# Mutations in an antibody Fv directed at an HxlR family regulator

A helical arginine, contacted by both antibody chains, marks the binding site on the target, a DNA-binding HxlR family transcriptional regulator from Rhodobacterales. All structures and binding effects described here are computed predictions, not experimental measurements.

Target sequence: MFETRTTEKLAEAPALESIGDRWTLLIIWASLNGVTRFDDYQRHLGVARNILSTRLSRLVEQGILVKRPVHEGARRLEYRITPKGADLRIALTEIERWGAKWNGPSV

Starting Fv: VH: EVQLVQSGAEVKKPGSSVKVSCKASGGTFRNSAFSWVRQAPGQGLEWMGVIDVILGIASYAQKFQGRVTITADESTSTAYMELSSLRSEDTAVYYCAREDYDRDDSESWGQGTLVTVSS VL: NFMLTQPHSVSESPGKTVTISCTRSSGSIGAVFVQWYQQRPGSAPTTVIYEDDERASGVPDRFSGSIDSSSNSASLTISGLKTEDEADYYCQSADSSTDHVVFGGGTKLTVL

Numbering is sequential along each chain and follows no antibody scheme. That arginine, target R49, initially forms salt bridges with heavy-chain E99 and light-chain E51. Each mutant is built on and compared with the current lead, the best design so far.

## 1. Heavy-chain Y101F/D104P

The predicted verdict on heavy-chain Y101F/D104P is far better binding. F101 keeps the tyrosine's contacts with target G46 and V47 and exchanges target A48 for Q42. Proline removes an acid near target D39, and its backbone hydrogen-bonds to target R49. Heavy-chain D52 also engages target V47 and A48, although the R49 salt bridges are lost. Relief of charge repulsion plausibly contributes, but the mutations' effects cannot be separated. This mutant becomes the current lead.

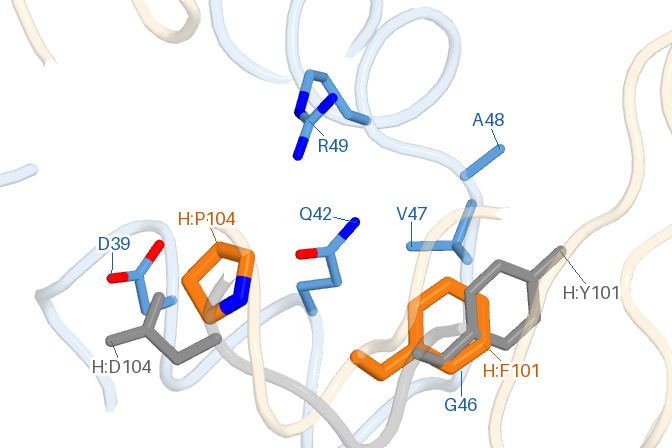
Heavy-chain Y101F/D104P, with old side chains in gray, new ones in orange, and target residues including D39, Q42 and R49 in blue. Dashes in these pictures mark polar contacts in a single prediction; the text goes by what most predictions agree on, which may be fewer bonds.

## 2. Heavy-chain E99R/F101H

With heavy-chain E99R/F101H, the complex is expected to form far less readily. In the lead, E99 hydrogen-bonds to target Q42 and the R49 backbone, while F101 rests against target Q42, G46 and V47. The mutant cannot be placed reliably, so its contacts are unknown, though an arginine beside target R49 would probably be repelled. The lead is unchanged.

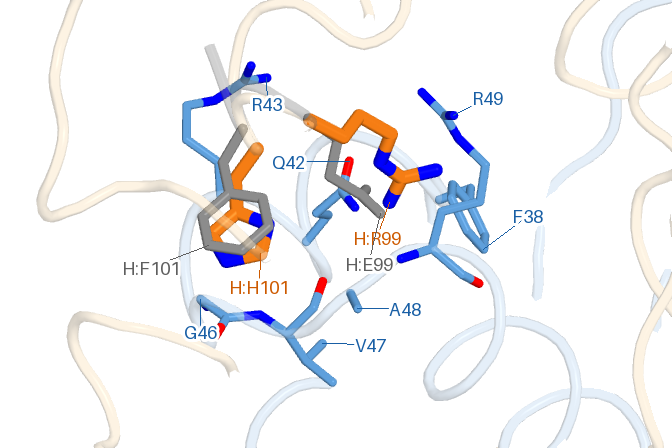
Heavy-chain E99R/F101H laid onto the earlier design's pose, near target Q42, G46, V47 and R49.

## 3. Heavy-chain A33M / light-chain V32Q

In silico, heavy-chain A33M / light-chain V32Q looks like a large downgrade. In the lead, the alanine sits against target A48 and the valine against target S53 and T54. Longer side chains may not fit these spaces, but the mutant yields no dependable structure to show which is responsible. Neither mutation is kept.

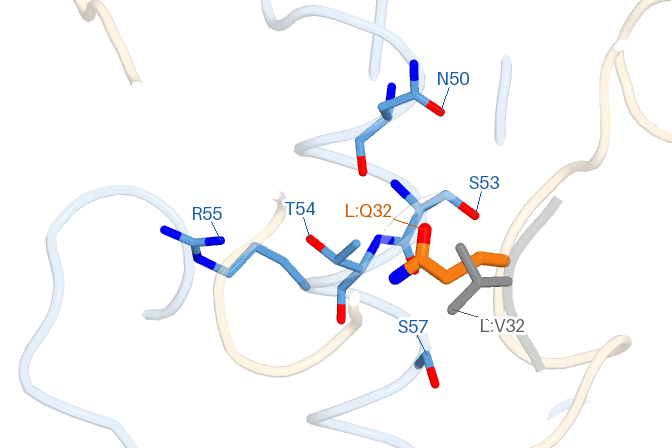
Light-chain V32Q superimposed on the earlier design's pose, beside target S53 and T54.

## 4. Light-chain S97L

For light-chain S97L, predicted binding holds about steady. Serine and leucine alike only graze target R58, suggesting that extra hydrophobic surface at this CDR-L3 position finds little to bury itself against. The lead keeps serine.

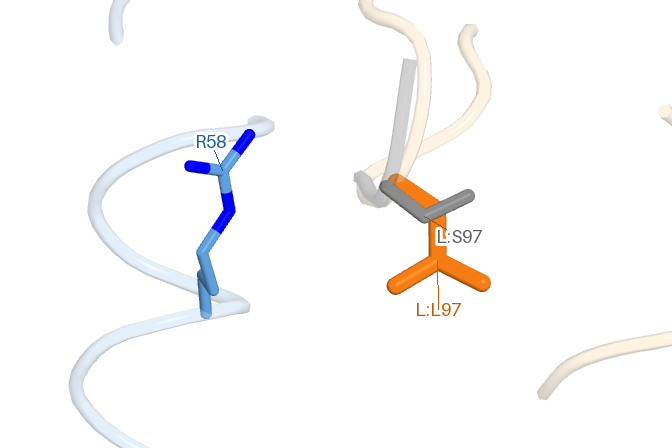
Light-chain S97L beside target R58.

## 5. Heavy-chain D102S / light-chain D99T

Heavy-chain D102S / light-chain D99T renders the Fv a less potent binder in the model. Light-chain D99 hydrogen-bonds to target T54 and forms salt bridges with target R55 and R58, whereas threonine only brushes target I51 and R55. The heavy-chain mutation loses a marginal contact with target R43. Both remove negative charge near arginines, so either could contribute. The lead stands.

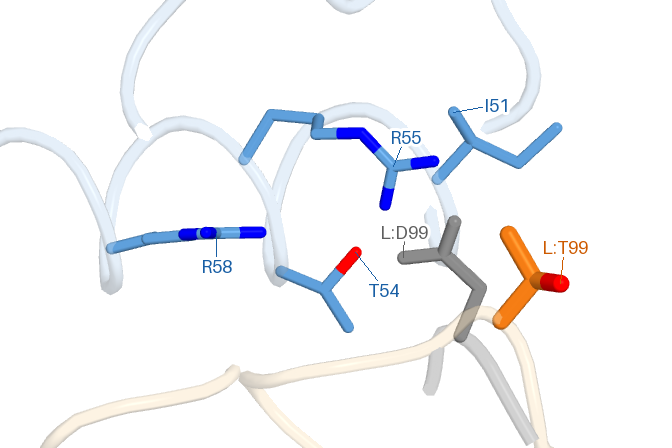
Light-chain D99T with target I51, T54, R55 and R58.

## 6. Heavy-chain F101M

Set against the current lead, heavy-chain F101M is predicted to be a roughly equivalent binder. Methionine covers target Q42, G46 and V47 as phenylalanine does, and heavy-chain D52 gains contact with target W23. A large, flexible nonpolar side chain can apparently stand in for the ring. The lead retains F101.

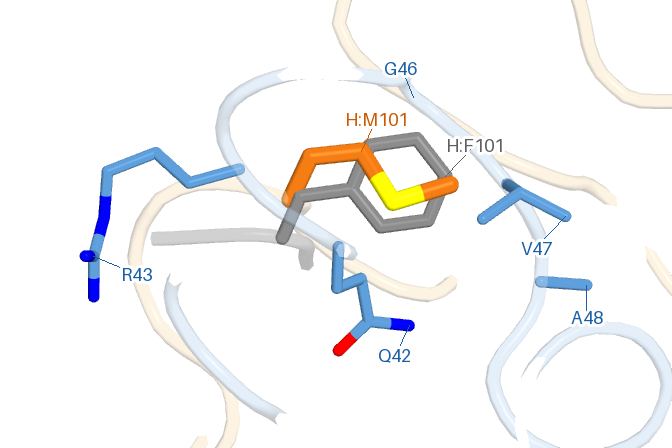
Heavy-chain F101M with target Q42, G46 and V47.

## 7. Light-chain Y50H/D99N

In a word, predicted binding for light-chain Y50H/D99N is worse. Histidine preserves the framework tyrosine's contact with target R49. Asparagine hydrogen-bonds to target R55 but gives up the aspartate's bond to target T54 and its salt bridges with R55 and R58. Lost charge pairing is a likely cause, although Y50H may share the cost. Neither is carried forward.

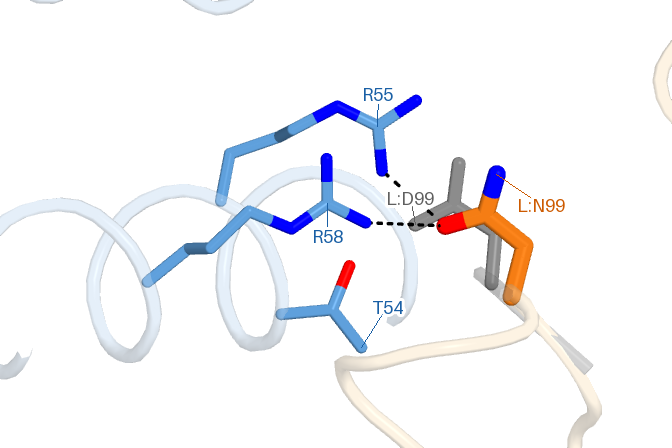
Light-chain D99N with target T54, R55 and R58.

## 8. Light-chain A94T/V101L

After light-chain A94T/V101L, the complex is predicted to form less readily. Threonine presses more closely than alanine against target N50 and T54, and leucine keeps the valine's contact with N50. Across the interface, however, heavy-chain A33 loses target A48, and heavy-chain D52 loses target V47 and A48. Added bulk in CDR-L3 may shift the target loop away from the heavy chain. The mutant is set aside.

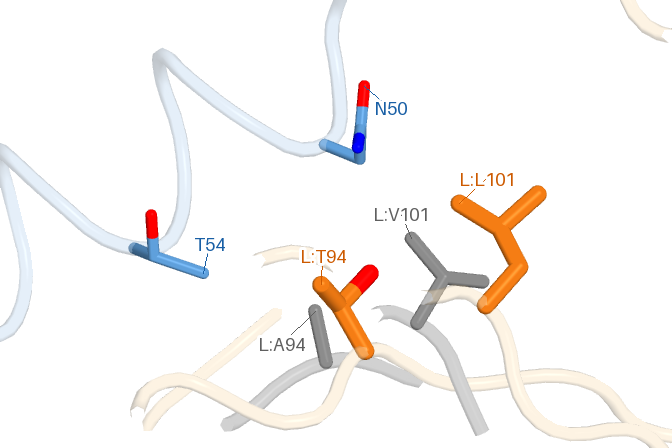
Light-chain A94T/V101L beside target N50 and T54.

## 9. Heavy-chain E99D

Checked computationally, heavy-chain E99D is a large downgrade. Aspartate keeps the hydrogen bonds to target Q42 and the R49 backbone and even adds a salt bridge with R49. It no longer reaches target A48, however, and light-chain Q35 and Y50 lose contact with target R49. Because the charge is unchanged, glutamate's extra length appears to matter for the fit around this arginine. The lead keeps E99.

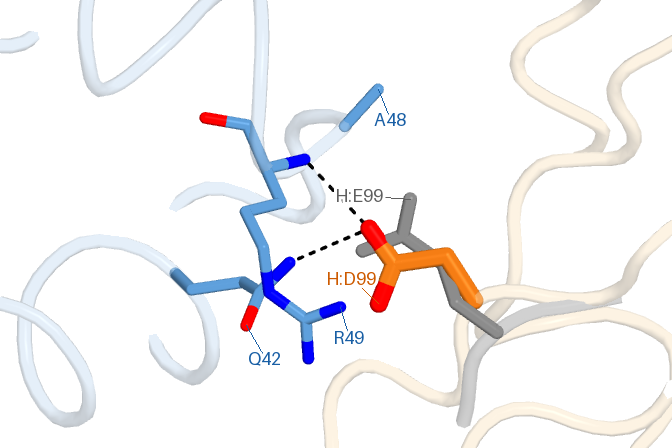
Heavy-chain E99D with target Q42, A48 and R49.

## 10. Heavy-chain D102S

For heavy-chain D102S alone, computed binding is far lower. Both side chains merely skim target R43, so direct contact explains little. Elsewhere, light-chain Q35 and Q92 lose their hydrogen bonds to target N50, and light-chain Y50 leaves target R49, suggesting an indirect effect on how the Fv sits. The loss exceeds that of mutant 5, whose decline therefore cannot be assigned to light-chain D99T. The aspartate stays.

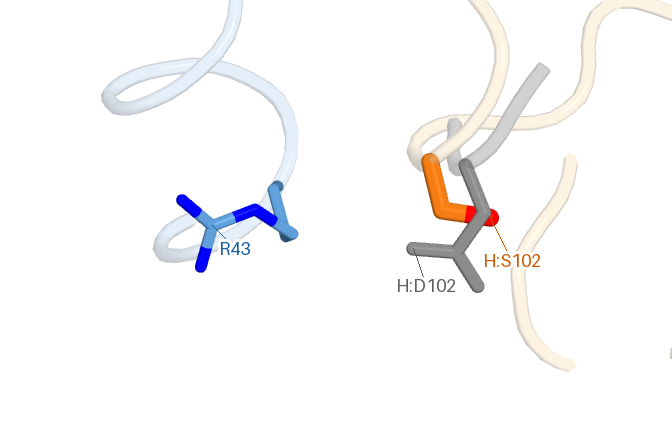
Heavy-chain D102S beside target R43.

## 11. Heavy-chain E99N / light-chain F33T

Heavy-chain E99N / light-chain F33T is predicted to make binding far less potent. Asparagine still hydrogen-bonds to target Q42 but loses the glutamate's hold on target A48 and R49, and heavy-chain D52 releases target V47 and A48. Threonine retains the phenylalanine's contacts with target F38 and S53 and adds a hydrogen bond to S53. This pattern points toward E99N without isolating it. The lead is unchanged.

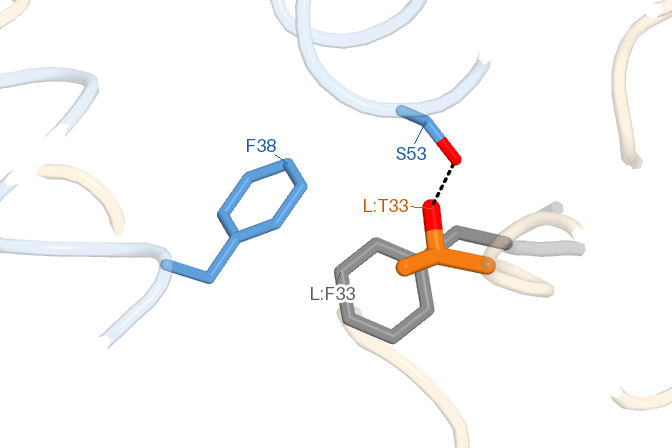
Light-chain F33T with target F38 and S53.

## 12. Heavy-chain F101N / light-chain S96G

Relative to the current lead, heavy-chain F101N / light-chain S96G is modelled as a far weaker binder. A small polar amide replaces the ring covering target Q42, G46 and V47. Glycine replaces a serine that touches target T54 and bonds through its backbone to target R58. Reduced packing or a looser CDR-L3 could be responsible, but no trustworthy binding geometry emerges. Both mutations are dropped.

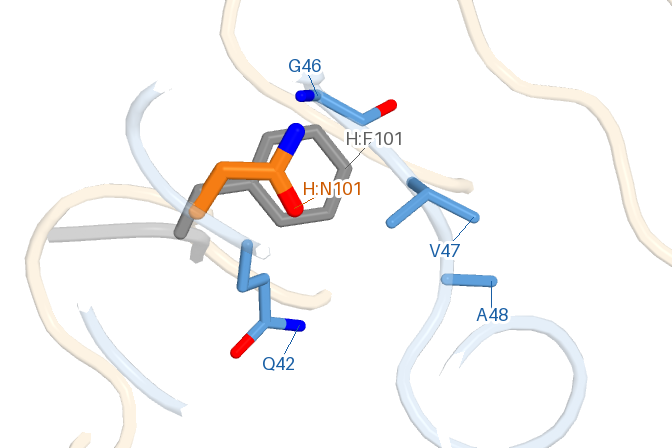
Heavy-chain F101N with target Q42, G46, V47 and A48.

## 13. Heavy-chain L55Y

The prediction for heavy-chain L55Y comes down to one word: better. Leucine at this CDR-H2 position contacts only target W23 in the lead. Tyrosine spans target R22, W23 and L45 and hydrogen-bonds to the L45 backbone, while heavy-chain D102 settles against target R43. A longer aromatic side chain with a polar tip seems to suit this mixed surface. The mutant becomes the current lead.

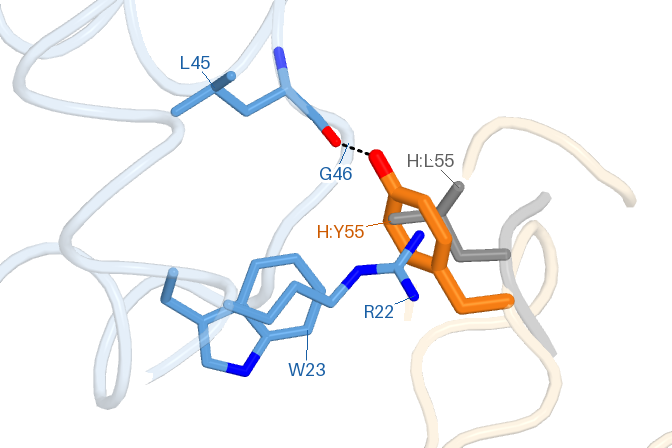
Heavy-chain L55Y with target R22, W23, L45 and G46.

## 14. Heavy-chain F101V / light-chain D99W

With heavy-chain F101V / light-chain D99W, the modelled complex forms far less readily. Valine offers less reach toward target Q42, G46 and V47. Tryptophan puts a bulky neutral ring where aspartate pairs with target R55 and R58. Either could disturb the interface, but the mutant's placement is too uncertain to tell. Neither is adopted.

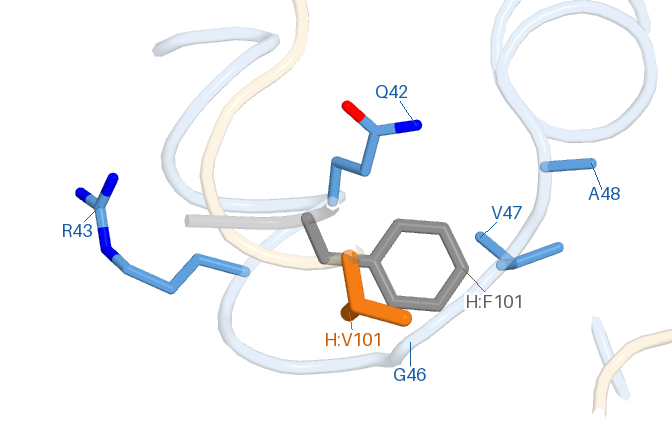
Heavy-chain F101V laid onto the earlier design's pose, near target Q42, G46 and V47.

## 15. Light-chain V32G

Modelling marks light-chain V32G as a large downgrade. Valine lies against target S53 and T54, whereas glycine scarcely reaches S53. Neighboring backbone hydrogen bonds also disappear, from light-chain G30 to target K67 and from light-chain F33 to target S53, although light-chain A31 gains one to target S57. The branched side chain probably both fills space and steadies CDR-L1. The lead keeps valine.

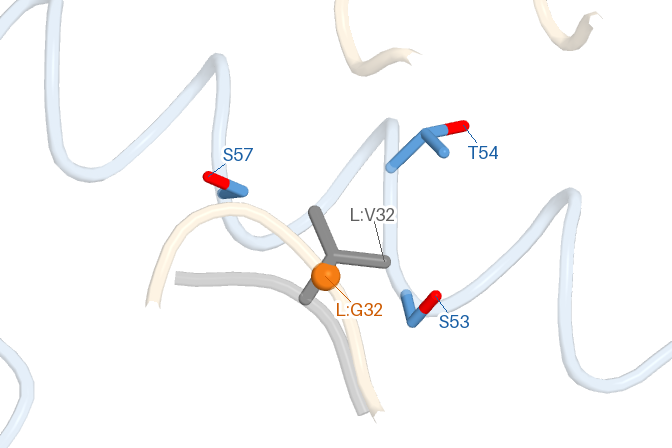
Light-chain V32G with target S53, T54 and S57.

## 16. Light-chain Q35Y/S97Q

For light-chain Q35Y/S97Q, expected binding is essentially steady. Tyrosine keeps the contact that Q35 makes with target R49, and Q97 turns a glancing contact with target R58 into a backbone hydrogen bond. Target R49 gains a hydrogen bond with light-chain Y37 but loses one with heavy-chain P104, so gains and losses may cancel. The lead remains as it is.

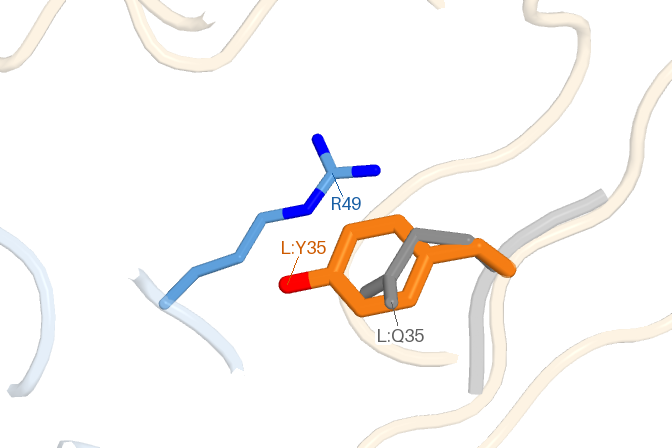
Light-chain Q35Y beside target R49.

## 17. Heavy-chain E99M / light-chain S97G

Heavy-chain E99M / light-chain S97G lowers the Fv's predicted binding potency. Methionine still lies against target Q42 and R49 but lacks the glutamate's hydrogen bonds and its contact with target A48. Glycine gains a backbone bond to target R58. Since other mutants at light-chain position 97 are neutral, E99M is the likelier cause. Neither mutation is retained.

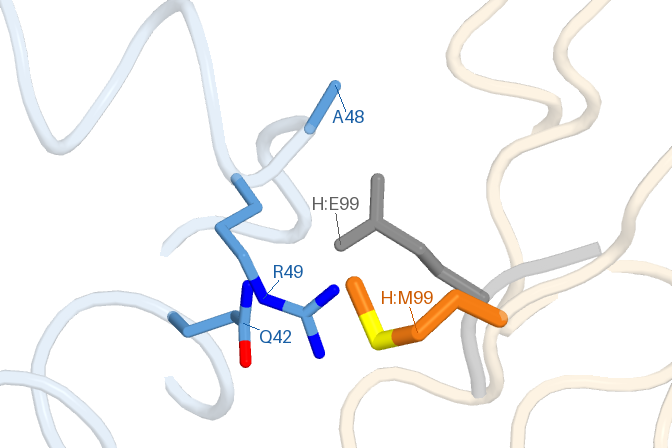
Heavy-chain E99M with target Q42, A48 and R49.

## 18. Light-chain F33N/H100D

Compared with the current lead, light-chain F33N/H100D is predicted to be a stronger binder. Asparagine gives up target F38 but keeps the packing and backbone hydrogen bond at target S53. Neither H100 nor D100 consistently touches the target. Light-chain D99 gains contact with target I51, while packing is lost between heavy-chain Y55 and target L45 and between light-chain V32 and target T54. These contacts do not explain the gain, though added negative charge may complement the arginine-rich site. Both mutations are carried forward.

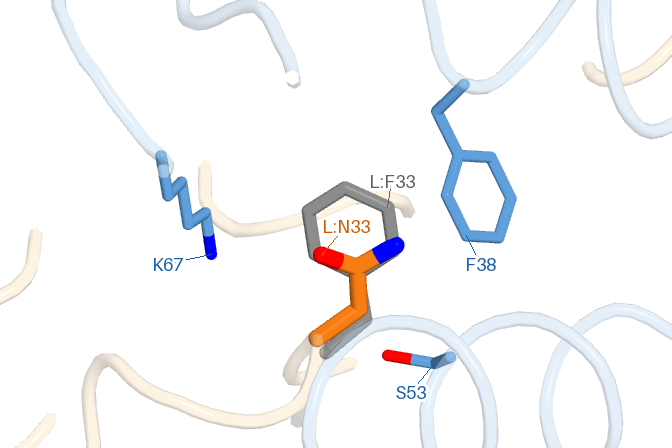
Light-chain F33N with target F38, S53 and K67.

## Final design

Mutant 18 is the best overall and is predicted to bind far better than the starting Fv. It combines heavy-chain L55Y/Y101F/D104P with light-chain F33N/H100D, and its interface is modelled with confidence.

Final Fv: VH: EVQLVQSGAEVKKPGSSVKVSCKASGGTFRNSAFSWVRQAPGQGLEWMGVIDVIYGIASYAQKFQGRVTITADESTSTAYMELSSLRSEDTAVYYCAREDFDRPDSESWGQGTLVTVSS VL: NFMLTQPHSVSESPGKTVTISCTRSSGSIGAVNVQWYQQRPGSAPTTVIYEDDERASGVPDRFSGSIDSSSNSASLTISGLKTEDEADYYCQSADSSTDDVVFGGGTKLTVL

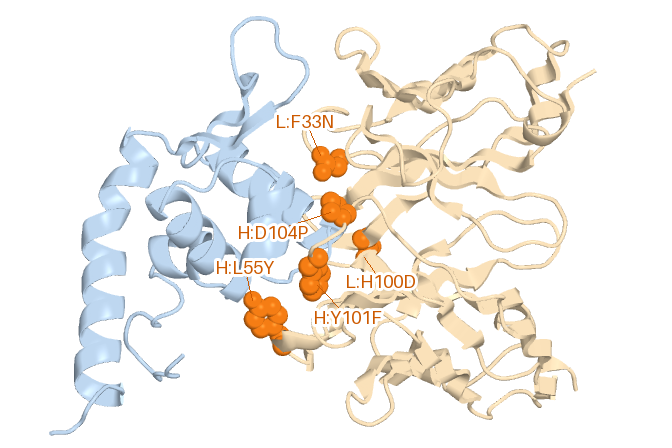
The whole final complex, with the target in pale blue, the binder in pale orange, and side chains that differ from the start as orange spheres.

## What this target wants from a binder

The predictions favor a close fit around target R49 and the loop preceding it. Heavy-chain position 99 does best with glutamate, which hydrogen-bonds to target Q42 and the R49 backbone while also reaching A48. Heavy-chain position 101 suits a large nonpolar residue, either phenylalanine or methionine, and heavy-chain position 102 favors aspartate over serine near target R43. Heavy-chain Y55 adds a hydrogen bond to the target L45 backbone. Heavy-chain P104 avoids placing an acid beside target D39, though its benefit is seen only together with Y101F.

Along the target helix from N50 to R58, the models favor light-chain V32 against target S53. Light-chain D99 appears well matched to target R55 and R58, although it is never mutated alone. Light-chain N33 and D100 are supported only as a pair, and light-chain position 97 looks tolerant.

The predictions argue against shortening or neutralizing heavy-chain E99, removing the light-chain V32 side chain, and enlarging light-chain A94 and V101 together beside target N50. Paired mutants also caution against small or polar residues at heavy-chain position 101. An extra salt bridge to target R49 is not enough by itself, since several mutants gain one and still lose predicted binding.